A phenylalanine on one of the target's strands lies at the heart of this site, with helices and loops offering further hydrophobic surface around it. The target is a LytTR family transcriptional regulator from the Terrabacteria group, possibly a single domain of it, and the binder is a 73-residue minibinder.

Target sequence: MRTAIFMLETSDGKVYKSLITLERLESTLGDSFLKVHRSRLVSVMAIHDITDKVNLNNGERLGYVARRKKELTAALAEKRARLIGTLDSETPPMPDDELHAQYRCFDALPIAFTDIEMVLDEDKNAVDWIFRYANPALAWLEKVPLHELLGRSFRSVFPNMDSKWLKSYERAALYGETLELIDHSPEIDTYLKIICFPTQPGHCGCLLFDIAEMKFAEDSGDAHNAKLRYFARMLAKLL

Starting binder: MRWRRISRAEFQRALALFRELGRENGFGPDDEDLVALAIRAFLRVLGSDEDEDFPEAFERVLRELLREYRRRR

In silico complex, binder last:
């Protein structure tokens, strides 16, 4: 997948044809880009870290002038902080009791849902997350009692953290992306589809689907699986 | 598949619309069919390539699904 490098087109009339004007796009994306080379702007959201190369989330590694490492690292951290602050200013954080009330409709939902808060280090990199809301379907899926998840960090409950999940949640929670993840979960030995999206400052919501279970739920006789079959049918047209 | 961007404010507005439409149509707040339709509408709009305002698109799609749901009853 190509890196999301936004080159502002000045000479070739390839206008971003959406509802966003070129002028509005430039004002919105000003803090979203780091100039790693004279002719190259790279989206801050696309950068994993800066080592001997600028390493992108998609695996690309971009060269830069070695003496600029300290400058680029500081600029990246500064731009990340400003970007997060800008995005967070749009919505005030919600108290925990209001958060649970907001998600009450998910308590009986047979599809796993959680709202997580990212835990950041000093450089504003995500290193963990906290389950601020989770429904019983999530507890069922993760094979962990609900009371052992709520208010707890991922690392305090599970022995191993997969960096691709962490980075994806970071992109949704901090940078406002909506992402789809499909991967095998070794902890529960199944394929999950996860849709994550921003919910409030530092938080993302995650809908988790056990793809295999949803496809084969029709053979079960219990009420939970009957509800799961209904949702599988409803969602199959979208998935 | 590419998902459109949704702001935090747009998400909160969609939740409010969900509750309002549920009440307008006589659903309890935890009605499983209402929740299923809301999730379907939410994902349909997230997966669309339209630039329409997210809460407006969500309301339109959910109203369509609710009308279809009643017709099948």
């Amino acid at each position: 997948m190509r890196t999301a490098i936004f080159m502002l087109e000045t000479s070739d009339g390839k206008v971003y044809k959406s509802l966003i004007t070129l002028e509005r796009l430039e004002s919105t994306l000003g803090d979203s880009f780091l100039k790693v080379h004279r002719s190259r702007l790279v989206s801050v959201m696309a950068i994993h870290d800066i080592t001997d190369k600028v390493n992108l989330n998609n695996g690309e590694r971009l060269g830069y002038v070695a003496r600029r490492k300290k400058e680029l690292t500081a600029a990246l951290a500064e731009k990340r902080a400003r970007l997060i602050g800008t995005l967070d200013s749009e919505t005030p954080p919600m108290p925990d009791d209001e958060l649970h009330a907001q998600y009450r409709c998910f308590d009986a939902l047979p599809i796993a849902f959680t709202d997580i808060e990212m835990v950041l280090d000093e450089d504003k990199n995500a290193v963990d997350w906290i389950f601020r809301y989770a429904n019983p379907a999530l507890a069922w899926l993760e094979k962990v009692p609900l009371h052992e998840l709520l208010g707890r960090s991922f690392r305090s409950v599970f022995p191993n953290m997969d960096s691709k999940w962490l980075k994806s949640y970071e992109r949704a929670a901090l940078y406002g992306e909506t992402l789809e993840l499909i991967d095998h979960s070794p902890e529960i030995d199944t394929y999950l589809k996860i849709i994550c999206f921003p919910t409030q400052p530092g938080h993302c919501g995650c809908l988790l689907f056990d793809i295999a279970e949803m496809k084969f739920a029709e053979d079960s006789g219990d009420a939970h699986n009957a509800k799961l079959r209904y949702f599988a049918r409803m969602l199959a047209k979208l998935l | 598949m590419r998902w459109r961007r949704i702001s935090r404010a747009e998400f909160q507005r969609a939740l409010a619309l969900f509750r309002e439409l549920g009440r307008e149509n006589g659903f309890g707040p935890d009605d499983e069919d209402l929740v299923a339709l809301a999730i379907r509408a939410f994902l349909r709009v997230l997966g669309s390539d339209e630039d329409e305002d997210f809460p407006e698109a969500f309301e339109r799609v959910l109203r369509e699904l609710l009308r279809e749901y009643r017709r099948r009853r």

That phenylalanine, Phe197, meets Phe11 from the binder's first helix and Phe42 from its second. The second helix also reaches the target helix carrying Lys227, Phe231 and Met234, while the binder's N-terminal loop runs alongside target Thr178. All structures and binding outcomes here are computer predictions, not measurements. Each design is compared with the parent sequence, meaning the best one up to that point.

The predicted effect of R19G on affinity is detrimental. In the parent sequence, Arg19 on the first helix hydrogen-bonds to the backbone of target Gln102. Glycine cannot supply that side-chain bond and also tends to loosen a helix. Either could matter, but the design has no reliable bound structure to inspect.

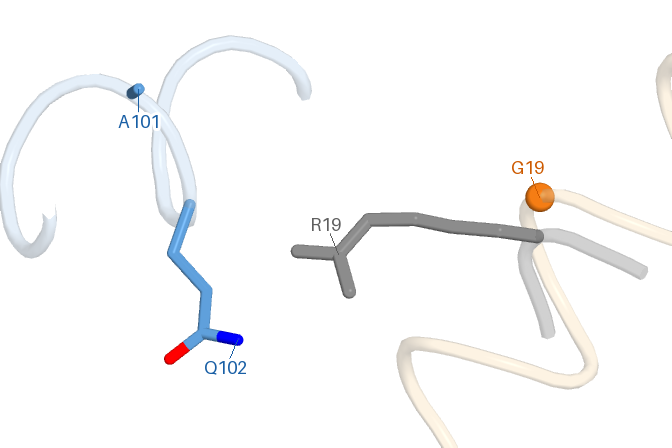
R19G near target Ala101 and Gln102, with the old side chain in gray, the new residue in orange and the target's residues in blue. Throughout, dashed lines are the polar contacts of just the one model drawn; only those that persist from model to model count as bonds in the text.

On the matter of W3S, modelled binding suffers. Trp3, in the binder's N-terminal loop, rests against target Thr178, Glu180 and Ile195. The serine design cannot be placed with confidence, and so small a side chain probably leaves this surface uncovered.

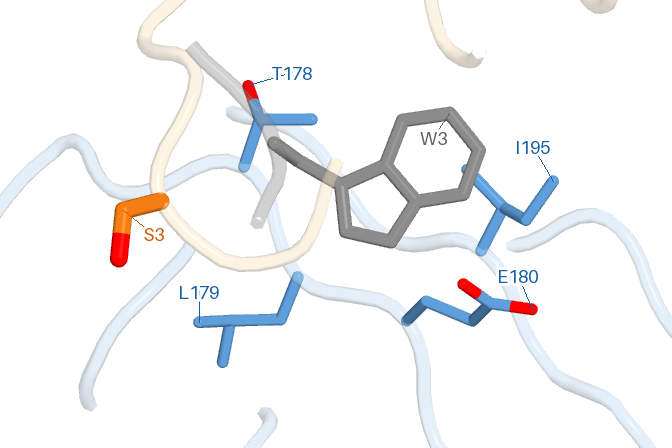
W3S beside target Thr178, Leu179, Glu180 and Ile195.

The R40M form of the binder is predicted to grip the target far more tightly. Arg40, on the second helix, touches target Met234 but holds its positive charge close to target Lys237. Methionine keeps the Met234 contact and adds target Tyr230 and Phe231, while binder Asp30 comes to rest on target Cys105. The gain plausibly comes from exchanging repulsion for flexible hydrophobic packing. This design becomes the parent sequence.

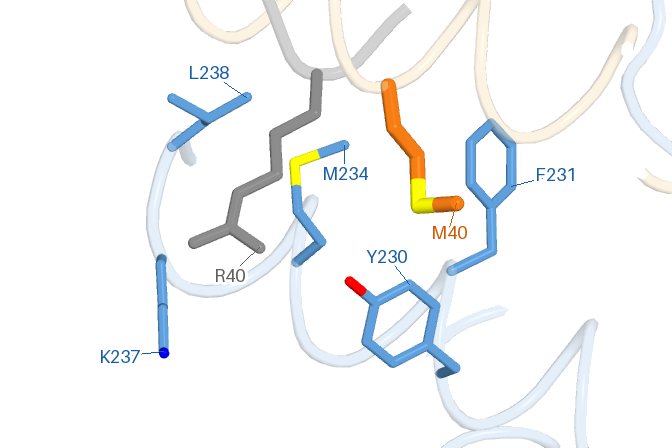
R40M among target Tyr230, Phe231, Met234 and Lys237.

The expected effect of I39A with M40F on affinity is strongly detrimental. In the parent sequence, Ile39 meets target Leu109, next to the patch held by binder Met40. Alanine may leave a gap, and a rigid ring may not fit where methionine does. No dependable complex emerges, and the loss cannot be assigned to either replacement.

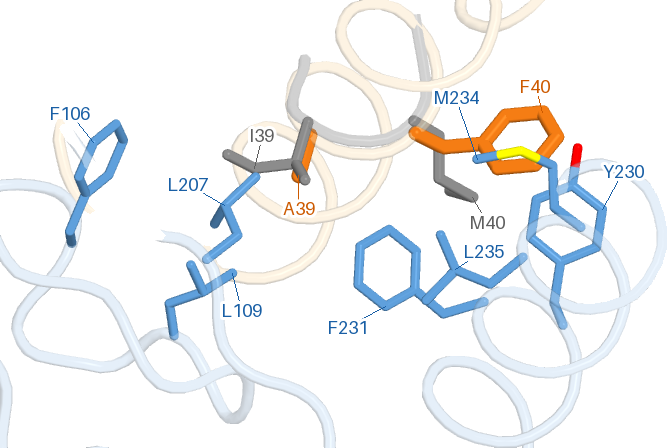
I39A and M40F laid onto the parent's pose, with target Leu109, Leu207, Phe231 and Met234.

With R19E and M40L together, predicted binding suffers badly. Glutamate cannot donate the hydrogen bond that Arg19 gives to the backbone of target Gln102, and branched leucine may follow target Tyr230, Phe231 and Met234 less closely than methionine. The binder's placement is uncertain, as is each replacement's share of the damage.

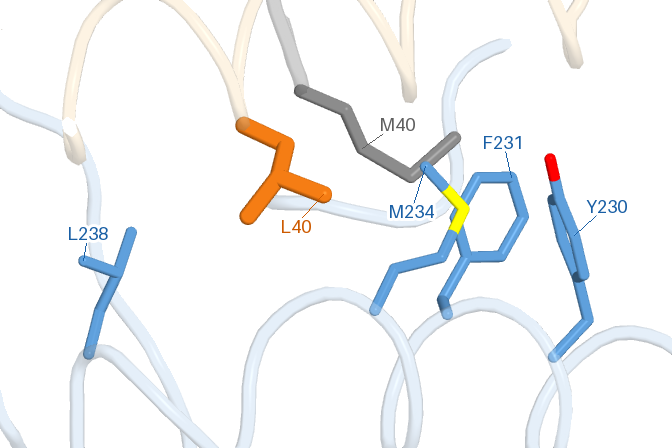
M40L against target Tyr230, Phe231, Met234 and Leu238.

The V35H form is expected to hold the target far less tightly. Val35, on the binder's second helix, sits against target Cys105 and Phe106. Histidine is larger and more polar, which probably suits this nonpolar spot poorly, though there is no trustworthy structure to confirm it.

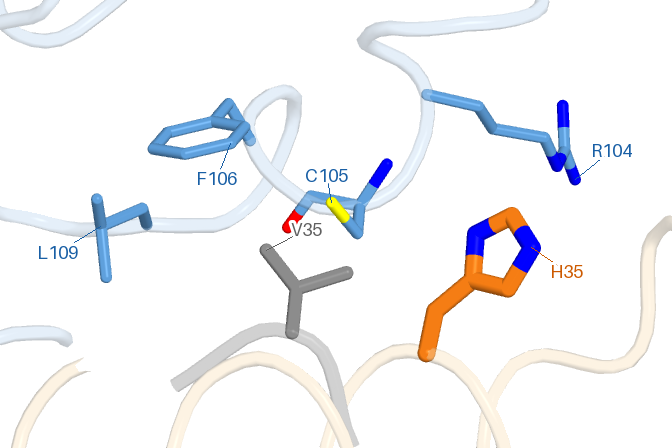
V35H beside target Arg104, Cys105, Phe106 and Leu109.

The computed effect of R5Y on affinity is severely detrimental. Arg5, in the binder's N-terminal loop, hydrogen-bonds to the backbone of target Tyr175 and Gly176 and lies along Glu177. The tyrosine design finds no convincing position, perhaps because a stiff, neutral ring cannot mimic a flexible, positive donor here.

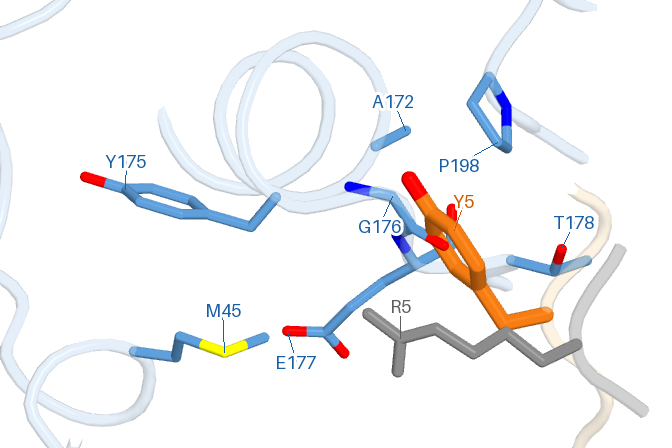
R5Y overlaid on the parent's pose, near target Tyr175, Gly176 and Glu177.

As for W3K, modelled binding suffers greatly. Binder Trp3 covers target Glu180 and Ile195 in the parent sequence. Lysine could in principle pair with the glutamate, yet no well-defined complex results. Taken with the serine design, this suggests that the position depends on the broad face of the indole.

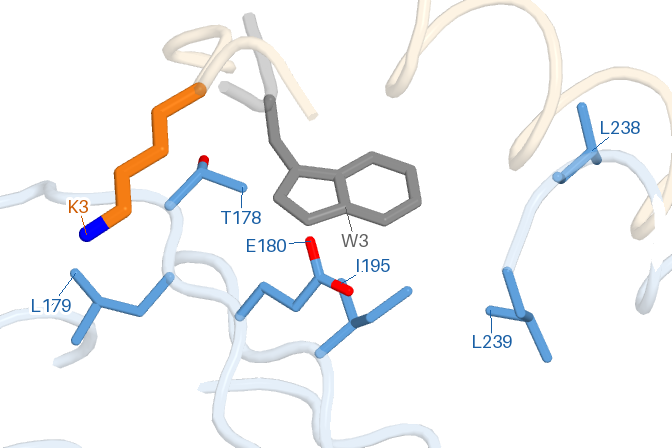
W3K near target Thr178, Glu180 and Ile195.

The F11T form is predicted to grip much more weakly. Phe11, on the binder's first helix, nestles among target Tyr103, Phe197 and Thr199. Threonine is probably too short to fill this aromatic cluster, and the design's bound arrangement is unresolved.

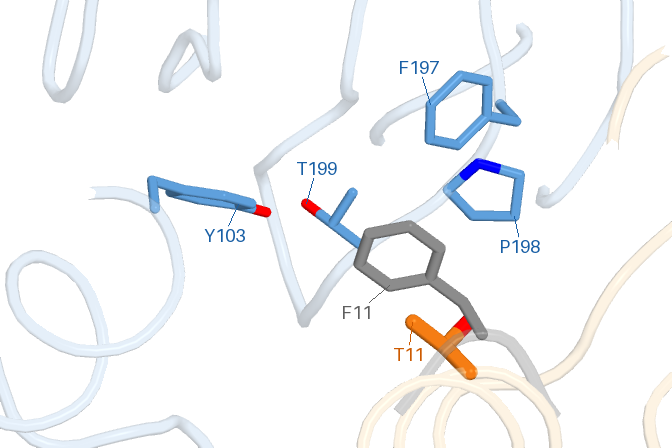
F11T superimposed on the parent's pose, with target Tyr103, Phe197 and Thr199.

The expected effect of R2H with D33E on affinity is detrimental. Binder position 2 makes no lasting contact as either residue, and position 33, on the second helix, only grazes target Lys227 either way. Elsewhere, binder Met40 loses target Phe231 and binder Leu43 loses target Leu235. Those losses may matter, but contacts at the replaced positions do not explain them.

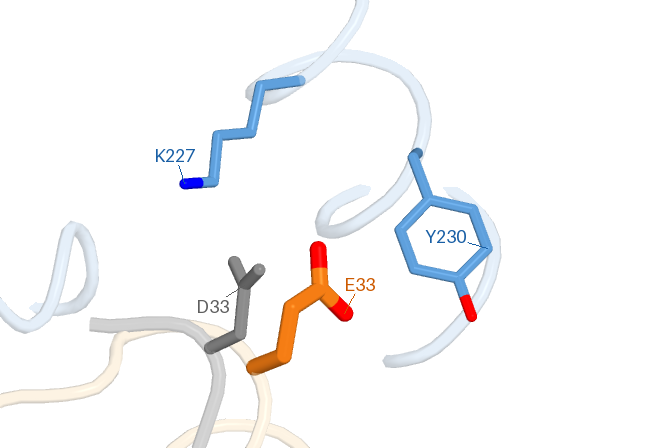
D33E beside target Lys227 and Tyr230.

In the case of I6L with A9E, computed binding suffers heavily. In the binder's loop, Leu6 settles on target Phe197, where isoleucine only brushes that residue, Gly176, Thr178 and Pro198. Position 9, on the first helix, trades a faint touch on target Thr91 for one on Ser89. Binder Arg5 loses its bond to target Gly176, Arg8 leaves target Thr91 and Asp30 leaves target Cys105, suggesting a wider disturbance that cannot be traced to one replacement.

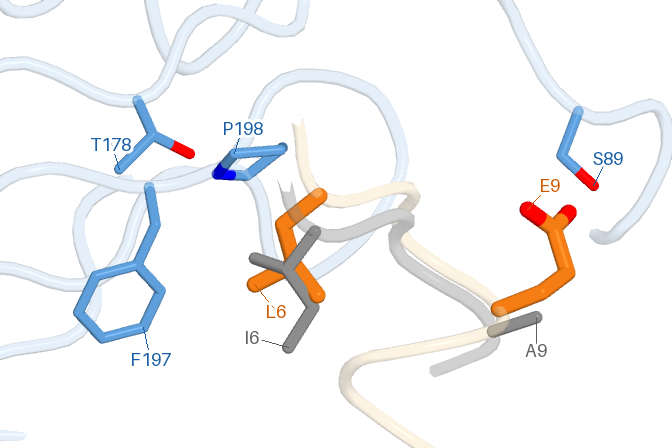
I6L and A9E with target Ser89, Thr178, Phe197 and Pro198.

The form carrying E32P and A36L is predicted to grip the target more tightly. On the second helix, Ala36 scarcely reaches target Phe231, whereas leucine engages Leu109, Pro110, Ile111 and Phe231. Pro32 gives up the glutamate's salt bridge to target Lys227 and only skims Ala108 and Leu109. Binder Asp33 and Arg44 gain contact with target Lys227 and Leu238 respectively, while Leu43 loses target Leu235. Filling a hydrophobic hollow is a plausible explanation, but neither replacement is tested alone. Both enter the parent sequence.

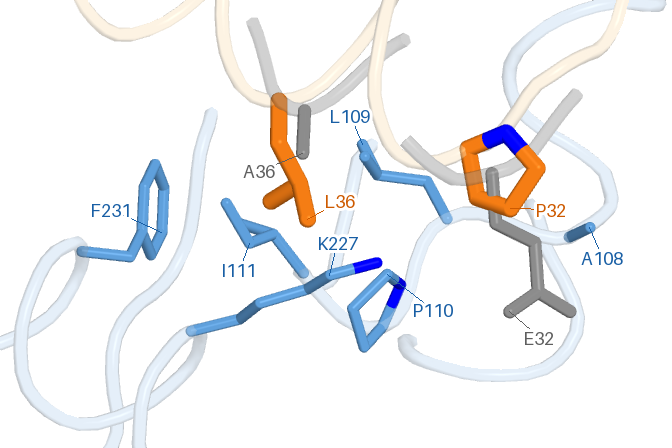
E32P and A36L among target Ala108, Leu109, Pro110, Ile111, Lys227 and Phe231.

The modelled effect of E68R on affinity is detrimental. Glu68, on the binder's third helix, lightly touches target Tyr230, and arginine makes no persistent contact, although binder Ile39 gains target Phe231. These changes do little to explain the result.

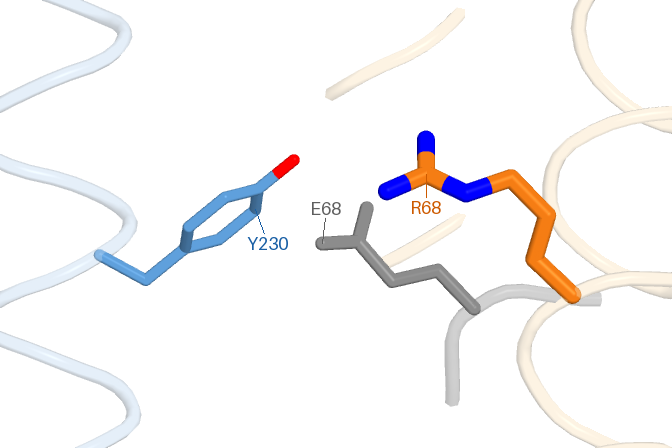
E68R near target Tyr230.

On the matter of I39M, predicted binding is essentially unaffected. Methionine keeps the isoleucine's contacts with target Leu109 and Leu207 and adds Phe106. However, binder Leu36 loses target Leu109 and Ile111, and Leu43 loses target Ile195, so gains and losses may cancel. The parent sequence keeps Ile39.

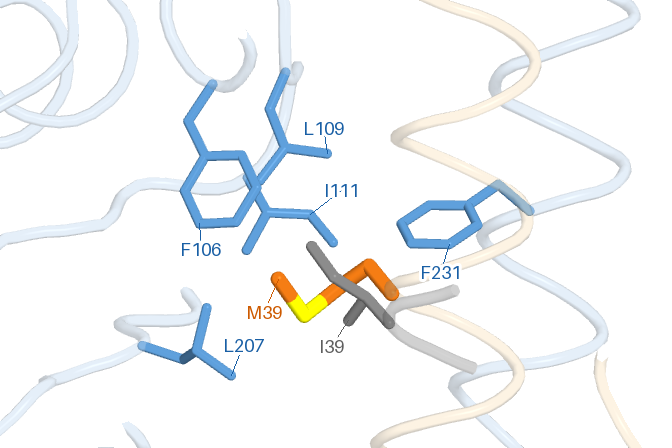
I39M among target Phe106, Leu109, Ile111 and Leu207.

The R8Y form is expected to hold the target more tightly. Arg8, on the first helix, forms a salt bridge with target Asp88 and hydrogen-bonds to the backbone of Leu87 and Ala173. Tyrosine retains the Ala173 bond and the packing along target Pro198 to Pro201, leans on Leu87 instead of bonding to it, and gives up Asp88 and Thr91. Binder Leu43 also gains target Leu207. A ring tipped with a hydrogen-bond donor seems to suit this proline-lined surface, and the replacement is kept.

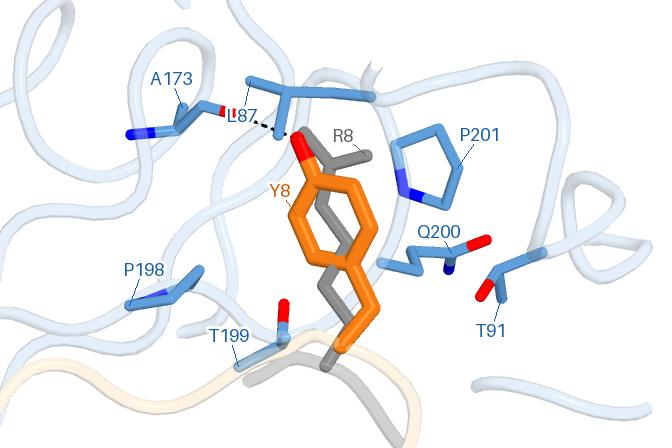
R8Y with target Leu87, Ala173 and Pro198 to Pro201.

The best design overall carries R8Y, E32P, A36L and R40M. It is predicted to bind far better than the starting binder, with a confidently modelled interface.

Final binder: MRWRRISYAEFQRALALFRELGRENGFGPDDPDLVLLAIMAFLRVLGSDEDEDFPEAFERVLRELLREYRRRR

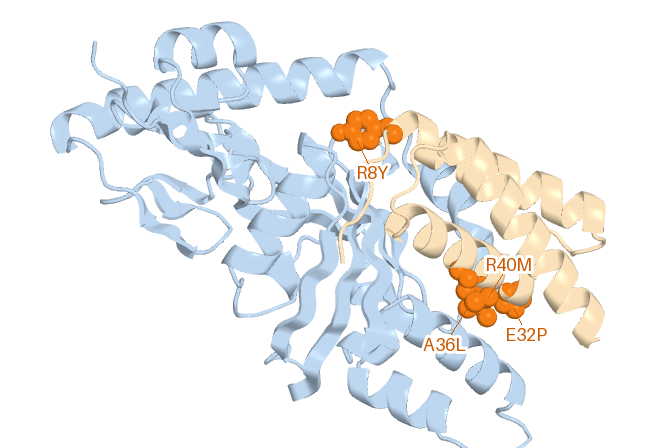
The final complex, with the target in pale blue, the binder in pale orange and the side chains that differ from the start as orange spheres.

For this target, the predictions favor a hydrophobic face on the binder's second helix: compact valine at 35, isoleucine or methionine at 39, and methionine at 40 against target Phe231 and Met234. They also favor leucine at 36, between target Leu109 and Phe231, as tested together with proline at 32. Elsewhere they favor aromatic side chains, with binder Trp3 over target Ile195, Tyr8 along target Pro198 to Pro201, and Phe11 against target Phe197. Binder arginines at 5 and 19, which bond to the target's backbone, are worth keeping.

The predictions argue against arginine at 40 near target Lys237, histidine at 35, tyrosine at 5, arginine at 68, and small or charged substitutes for Trp3 or a small one for Phe11. Leucine at 6, alanine at 39, and leucine or phenylalanine at 40 call for caution, although each appears only alongside another replacement.